A tyrosine on one strand of Vibrio cholerae pyrimidine/purine nucleoside phosphorylase marks the site where this antibody Fv sits. Nothing here has been measured: structures and binding effects alike are computed.

Target: MIKENVYFDGNVKSLGFSQQDGESTVGVMAPGQYTFGTGAPERMTVVKGALTIKRVTDADWVTFTAGEAFEVAGNSSFDLQVEVATAYLCEFLPA

Starting antibody: VH: QVQLVQSGAEVKKPGASVKVSCKASGYTFTRYAIHWVRQAPGQGLEWMGYIDLRKLYTKYNEKFKGKATMTSDTSASTAYMELSSLRSDDTAVYYCAREGLYFYGLDYWGQGTTVTVSS VL: DIVMTQSPSTLSASVGDRVTITCKASQSIDDDLAWYQQKPGKAPKLLISDASTLQSGVPSRFSGSGSGTEFTLTISSLQPDDFATYFCQQHSNNTVTFGQGTKLEIK

This is the structural model for those sequences.
Amino acid sequence: MIKENVYFDGNVKSLGFSQQDGESTVGVMAPGQYTFGTGAPERMTVVKGALTIKRVTDADWVTFTAGEAFEVAGNSSFDLQVEVATAYLCEFLPA
Amino acid sequence: QVQLVQSGAEVKKPGASVKVSCKASGYTFTRYAIHWVRQAPGQGLEWMGYIDLRKLYTKYNEKFKGKATMTSDTSASTAYMELSSLRSDDTAVYYCAREGLYFYGLDYWGQGTTVTVSS
Amino acid sequence: DIVMTQSPSTLSASVGDRVTITCKASQSIDDDLAWYQQKPGKAPKLLISDASTLQSGVPSRFSGSGSGTEFTLTISSLQPDDFATYFCQQHSNNTVTFGQGTKLEIK
């Protein structure tokens, strides 16, 4: 069964799924500014659009576009600036 | 073997604060959400909100915004719920409960923490 | 807010009876409904998720049905262990609301 996750009053929504190697979500972010925490380490891949992000360890903002990916450490956070609606894949990695 | 173990009963005076803990074991804590639900004596169940441990995101029932604060310590597999400015009508049993991974439902519950607010 | 209304509030029945408890939502919640059993002094126990999915370890005499705004929990042959309070719960629009409960008493 596919379960929907809803964040920031519906401005970010994702669908969760699992495979043999772990759990993932596919989602869409509306334009806006967001902060997400991380329970476990994550790999984020931009499917269509762009995510401008800043992790706790980053010196400055970095923009990722379609096909590009970034990782965020577990028990951490990252800020996002989203200028156009953007689709993404989030993979939850082993700690 | 999934287990949620809550902190013990509390007796408080009006105006005080209380922090209830919920320690999880037997599953991967950071893959689930923890909900908080209260039950006043002789009453039904009232949802207070949840914390999503995947994204460390909280959603509160509007009634409890500014009243309840939900946090977590992922290294200790523990969720917390703090109530401020306690009143006598906050007297209740407070439960933590885990949301199911692939369905809408609270599949495991803590034993409950009785909070009594009296003058 | 979505209001969940259970009926009846109290139900008296005998061992072996078939009982039905209803839950009505103030707006459509599709099948995003769960049923719980609660005994005095204990935490609630999940019986049914997604309106009709029986949870592991729950006796097959329990069943759930419905979608949209009207839902039922049925116990096909009441056992002594089934005397408890039953709650429905919706999880739609990223919020949770419980029904007021139905107390099932021994006749």
């Amino acid at each position: 069964m596919i379960k929907e996750n809803v964040y920031f009053d519906g401005n970010v929504k994702s669908l969760g799924f699992s495979q043999q190697d772990g759990e993932s979500t596919v989602g869409v972010m509306a334009p806006g500014q967001y902060t997400f925490g991380t329970g476990a380490p994550e790999r984020m891949t931009v499917v269509k659009g762009a995510l401008t992000i800043k992790r706790v360890t980053d010196a400055d903002w970095v923009t990722f576009t379609a096909g590009e990916a970034f990782e965020v450490a577990g028990n951490s956070s990252f800020d996002l600036q989203v200028e156009v609606a953007t689709a993404y894949l989030c993979e939850f990695l082993p700690a | 073997q999934v287990q949620l173990v809550q902190s013990g009963a509390e007796v408080k005076k009006p105006g005080a604060s209380v922090k209830v803990s919920c320690k999880a074991s037997g599953y991967t804590f950071t893959r689930y959400a923890i909900h908080w639900v209260r039950q006043a004596p002789g009453q039904g169940l009232e949802w207070m909100g949840y914390i999503d441990l995947r994204k460390l995101y909280t959603k509160y029932n509007e009634k409890f915004k500014g009243k309840a604060t939900m946090t977590s310590d992922t290294s200790a597999s523990t969720a917390y719920m703090e109530l401020s400015s306690l009143r006598s009508d906050d007297t209740a049993v407070y439960y933590c409960a885990r949301e199911g991974l692939y369905f809408y439902g609270l599949d495991y519950w803590g034993q409950g923490t009785t909070v009594t607010v009296s003058s | 807010d979505i209001v969940m209304t259970q009926s009846p509030s109290t139900l008296s029945a005998s061992v072996g009876d078939r009982v039905t408890i209803t839950c009505k939502a103030s707006q459509s919640i599709d099948d995003d409904l769960a049923w719980y059993q609660q005994k005095p002094g204990k935490a609630p126990k999940l019986l049914i998720s997604d309106a009709s999915t029986l949870q592991s370890g729950v006796p097959s005499r329990f069943s759930g049905s419905g979608s949209g705004t009207e839902f039922t929990l049925t116990i096909s042959s009441l056992q002594p262990d089934d005397f408890a309070t039953y709650f429905c719960q919706q999880h739609s629009n990223n919020t949770v609301t419980f029904g007021q409960g139905t107390k099932l008493e021994i006749k």

Numbering is sequential along each chain. The tyrosine, target Y7, meets the heavy-chain CDR-H2 loop, while CDR-H3 lies against target K3.

## Design 1: CDR-H3 and CDR-L3

The swaps are heavy-chain F103->S + light-chain N93->D. The phenylalanine only grazes target M1 and K3, and the asparagine has no lasting contact. The variant behaves as an improved binder in the prediction and becomes the incumbent, the design that subsequent swaps build on. Heavy-chain S103 hydrogen-bonds to target K3 through its backbone. A smaller side chain may let the loop settle closer, though either swap could be responsible.

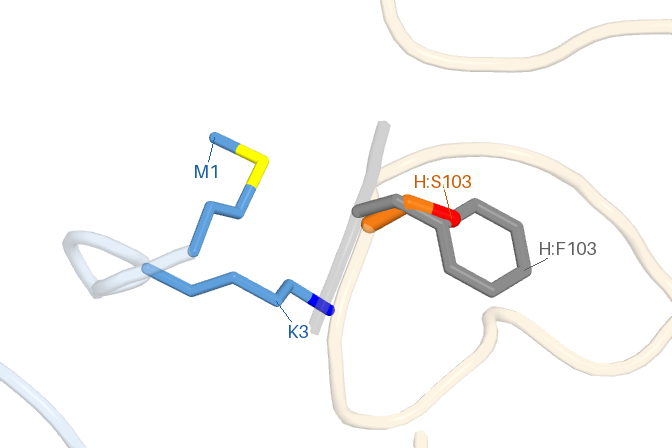
Heavy-chain F103->S beside target M1 and K3, with the old side chain gray, the new orange and the target blue. Dashes in these pictures mark polar contacts in a single prediction; only those that persist from model to model count as bonds in the text.

## Design 2: CDR-H2 and CDR-H3

In heavy-chain L53->Y + K55->M + S103->D, the leucine brushes target G39 and the serine bonds to target K3. The lysine lies against target Y7, F36 and F92, pairs backbones with G37 and salt-bridges E42. On this prediction, binding would be far weaker. The pose shifts, and heavy-chain Y53 reaches target G37 and T38. Methionine keeps some aromatic contacts but cannot pair with target E42, and the aspartate loses the K3 bond. Either loss may matter.

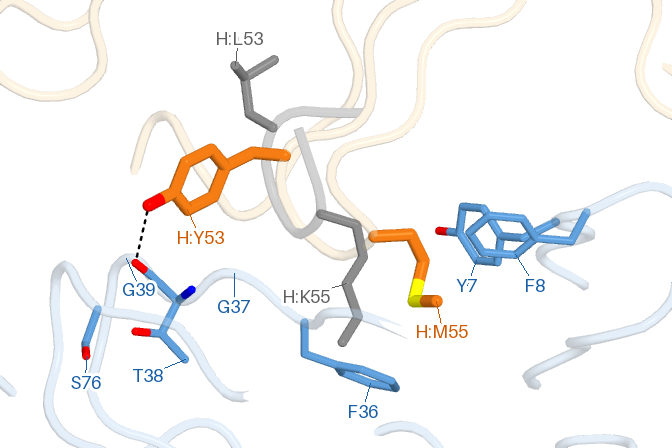
Heavy-chain K55->M + L53->Y near target Y7, F36, G37 and T38, with the old binder overlaid on the new pose.

## Design 3: Neighboring positive charges

Next comes heavy-chain R54->Y + K55->N + light-chain N94->I. The arginine hydrogen-bonds to target N5 and G39, the lysine pairs with E42, and the asparagine touches V6. There is reason to expect much weaker binding. Both new heavy-chain residues keep their backbone bonds and hydrogen-bond to target Y7, but the E42 and V6 contacts disappear. Neutral hydrogen bonds may be poor substitutes for a charge pair.

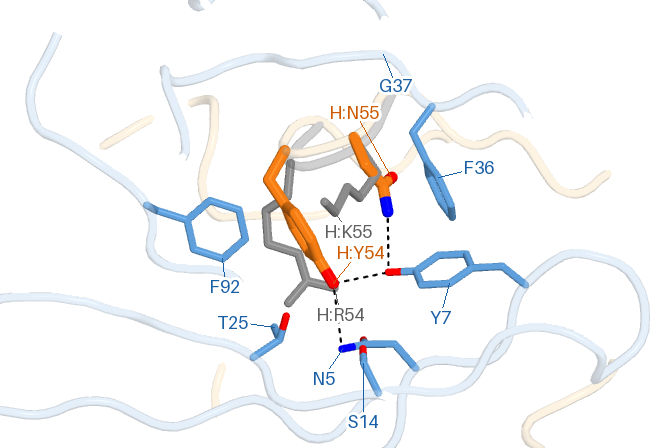
Heavy-chain R54->Y + K55->N near target N5, Y7, F36 and F92.

## Design 4: An arginine and a glycine

Heavy-chain R31->I + G100->F replaces an arginine salt-bridged to target E23 and a glycine whose backbone bonds to target K3. The modelled variant behaves as a severely compromised binder. It cannot be placed reliably on the target, so contacts offer no explanation.

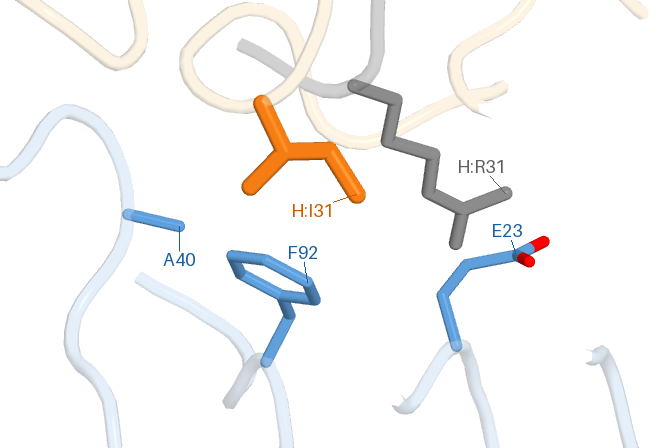
Heavy-chain R31->I with target E23, A40 and F92.

## Design 5: The arginine alone

Heavy-chain R31->S changes only that partner of target E23. On this prediction, binding would be about the same, and the incumbent stays. Serine makes no lasting contact, while heavy-chain K59 gains a salt bridge to target D9. The bridge to target E23 appears dispensable, or at least easily compensated.

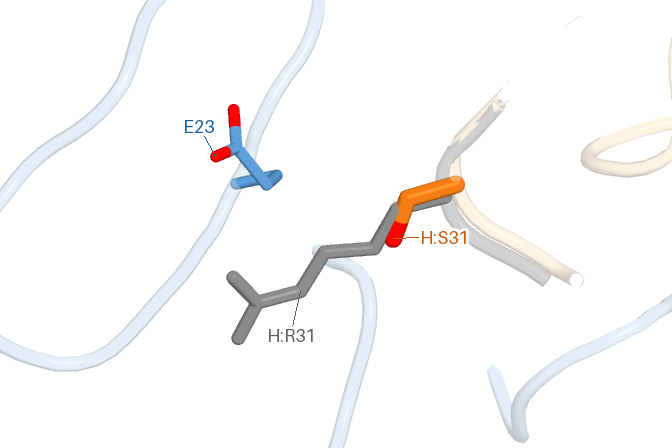
Heavy-chain R31->S beside target E23.

## Design 6: Two tyrosines

In heavy-chain Y57->M + Y104->W, the first tyrosine rests on target Y7 and F8, the second on M1 and K3. They hydrogen-bond to the target backbone at F8 and E4, respectively. There is reason to expect far weaker binding. Both replacements preserve the packing but lose those bonds, suggesting that tyrosine supplies more than bulk at one or both positions.

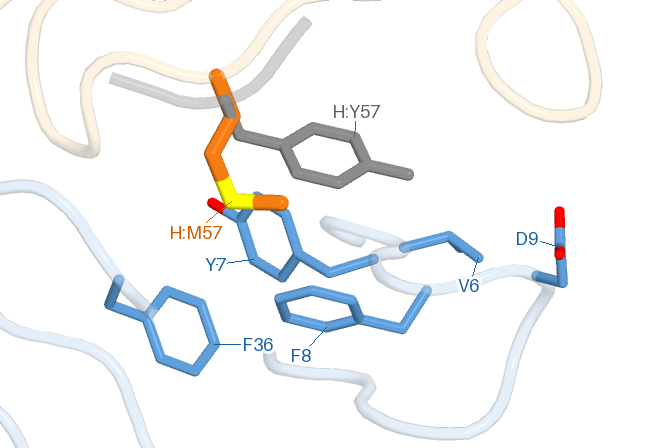
Heavy-chain Y57->M near target Y7, F8 and F36.

## Design 7: The lysine alone

Heavy-chain K55->A trims the side chain that runs past target Y7, F36 and F92 to E42. The variant is predicted to behave as a badly compromised binder. Alanine still touches target Y7 and F36 but loses E42, F92 and the G37 bond, and the pose shifts. This swap isolates the lysine, which probably fits because its hydrocarbon stem lines the aromatic rings while its charged tip meets the glutamate.

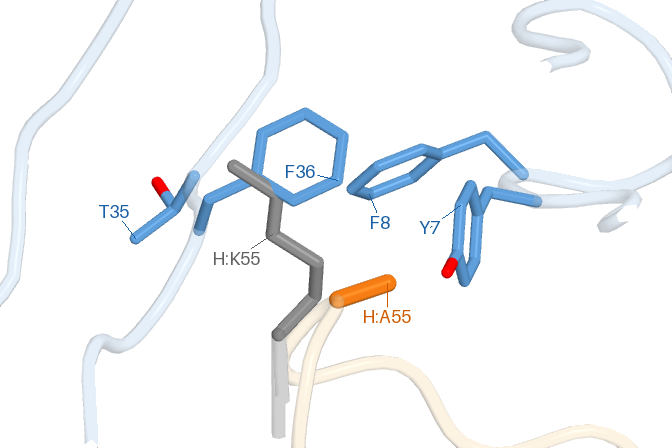
Heavy-chain K55->A near target Y7, F8 and F36, with the old binder overlaid on the new pose.

## Design 8: A lysine and two leucines

Heavy-chain K55->H + L56->M + L101->I alters the partner of target E42, a leucine lying on G37 and T38, and another skimming K3 and E23. On this prediction, binding would be much weaker. The leucine replacements keep their contacts. Histidine retains the aromatic packing and the bond to target G37, yet misses E42, plausibly because it is shorter and usually neutral. Backbone bonds lost elsewhere may add to the cost.

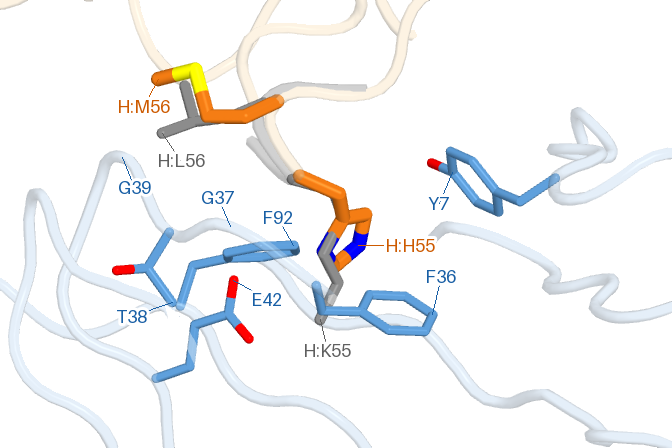
Heavy-chain K55->H + L56->M near target Y7, G37, T38 and E42.

## Design 9: Around target K3

In heavy-chain E99->D + G100->M + light-chain S92->A, the glutamate salt-bridges target K3, the glycine backbone bonds to it, and the serine has no regular partner. There is reason to expect slightly stronger binding, making this the incumbent. Both links to target K3 survive, and heavy-chain Y102 gains packing against target G16 and F17. A subtle reshaping of CDR-H3 may explain the gain.

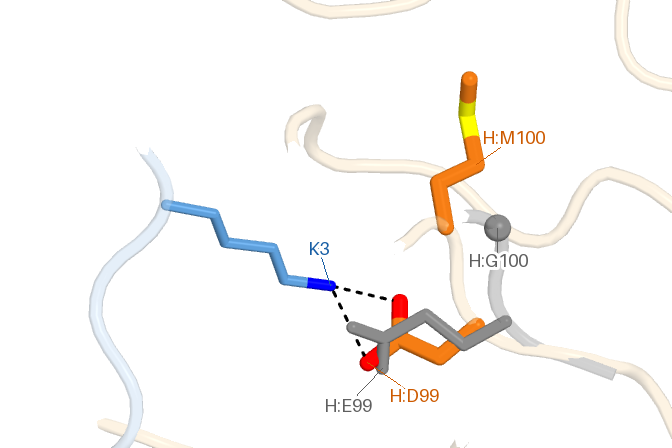
Heavy-chain E99->D + G100->M beside target K3.

## Design 10: CDR-H1 and CDR-H3

Heavy-chain R31->F + M100->E replaces an arginine now resting on target E23 and F92, and a methionine whose backbone bonds to K3. The modelled variant behaves as a much poorer binder. Phenylalanine adds contact with target A40, but heavy-chain positions 100 and 103 both lose their bonds to target K3. An extra acid near that lysine apparently cannot make up for disturbed backbone geometry.

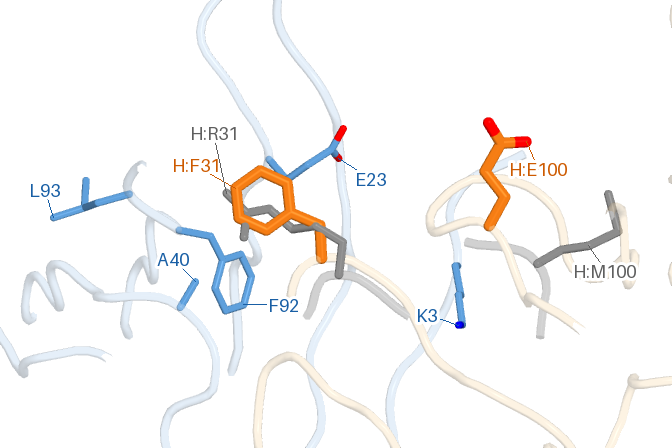
Heavy-chain R31->F + M100->E near target K3, E23, A40 and F92.

## Design 11: The periphery

Among heavy-chain A33->T + light-chain D32->Y + light-chain N94->G, only the asparagine starts with a steady contact, on target V6. On this prediction, binding would be slightly stronger, and all three swaps carry forward. None of the new residues engages the target firmly, but heavy-chain Y50 gains a hydrogen bond to the backbone of target V6. The benefit may be indirect.

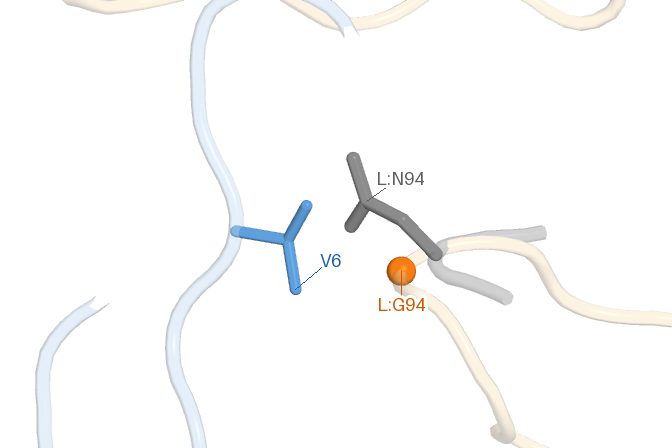
Light-chain N94->G beside target V6.

## Design 12: Two serines

Heavy-chain L56->S + Y104->S replaces a leucine spanning target G37 to G39 and a tyrosine engaging target K3 and E4. There is reason to expect far weaker binding. The first serine keeps only target G37, and the second merely brushes M1. Serine seems too short to do the work of one or both residues.

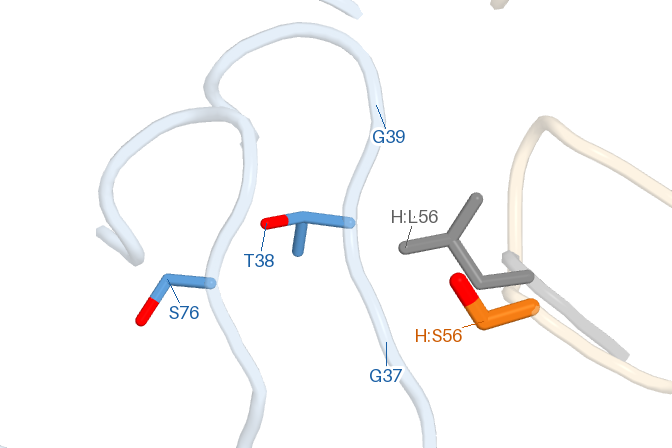
Heavy-chain L56->S near target G37, T38 and G39.

## Design 13: Changes of charge

In heavy-chain K55->L + S103->E + Y104->D, the old residues bond to target E42, K3 and E4, respectively. The variant is predicted to behave as a heavily compromised binder. Leucine keeps target Y7, F36 and G37 but loses E42 and F92. The glutamate preserves its backbone bond, while the aspartate disengages. The losses at heavy-chain positions 55 and 104 are the likeliest causes.

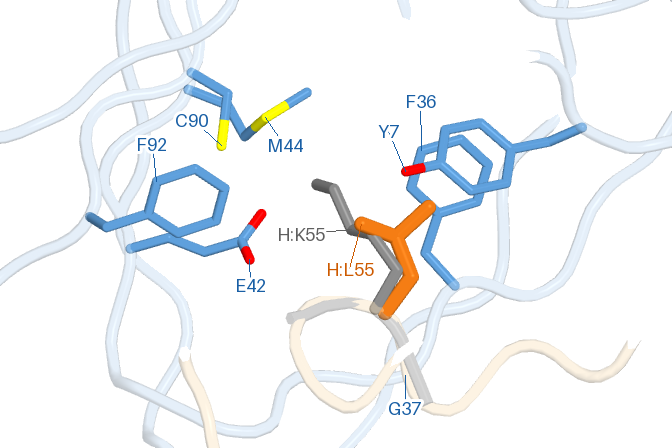
Heavy-chain K55->L near target Y7, F36, E42 and F92.

## Design 14: A histidine in CDR-L3

Light-chain H91->Q replaces a histidine in glancing contact with target K3. On this prediction, binding would be slightly stronger, and the swap is kept. Glutamine touches that lysine just as lightly, so the contacts leave the gain unexplained.

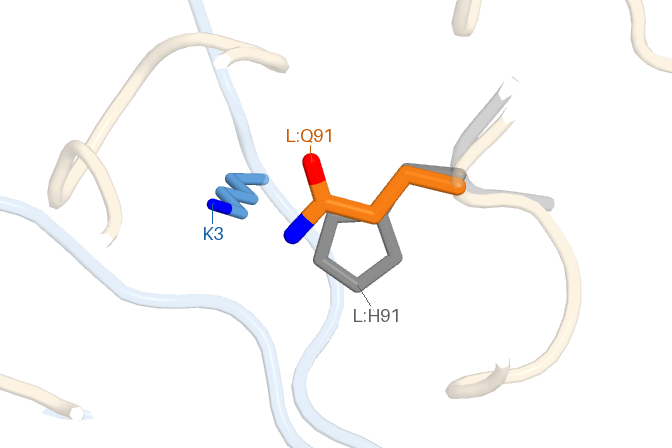
Light-chain H91->Q beside target K3.

## What the target wants

Design 14 is the best overall, with a confidently modelled interface and far better predicted binding than the start. It carries heavy-chain A33->T + E99->D + G100->M + F103->S and light-chain D32->Y + H91->Q + S92->A + N93->D + N94->G.

Final antibody: VH: QVQLVQSGAEVKKPGASVKVSCKASGYTFTRYTIHWVRQAPGQGLEWMGYIDLRKLYTKYNEKFKGKATMTSDTSASTAYMELSSLRSDDTAVYYCARDMLYSYGLDYWGQGTTVTVSS VL: DIVMTQSPSTLSASVGDRVTITCKASQSIDDYLAWYQQKPGKAPKLLISDASTLQSGVPSRFSGSGSGTEFTLTISSLQPDDFATYFCQQQADGTVTFGQGTKLEIK

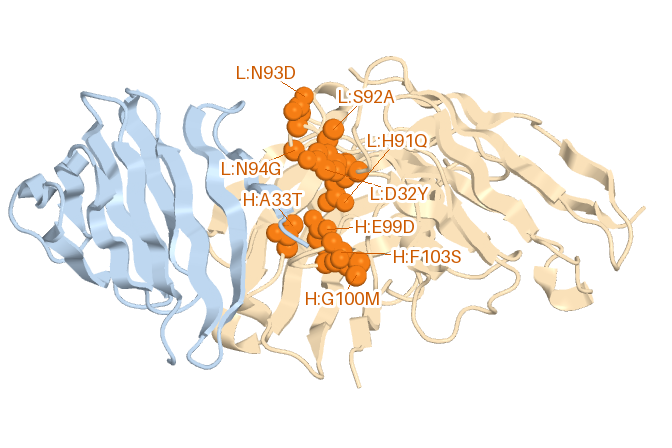
The final complex, with the target pale blue, the binder pale orange and side chains that differ from the start as orange spheres.

The predictions most clearly favor lysine at heavy-chain position 55, reaching past the target's aromatic rings to E42. Every design replacing it fares far worse. On evidence from combined swaps, they also favor heavy-chain L56 against target G37 to G39, and heavy-chain Y57 and Y104, which both pack and hydrogen-bond to the target backbone.

Around target K3, they favor an acid at heavy-chain position 99 and backbone hydrogen bonds from positions 100 and 103, where methionine and serine serve. Heavy-chain position 31 tolerates serine, and peripheral light-chain positions leave room for change. The predictions argue against adding acids at heavy-chain positions 100, 103 or 104, though none is tested alone, and against trading the central salt bridge or the tyrosine hydrogen bonds for packing alone.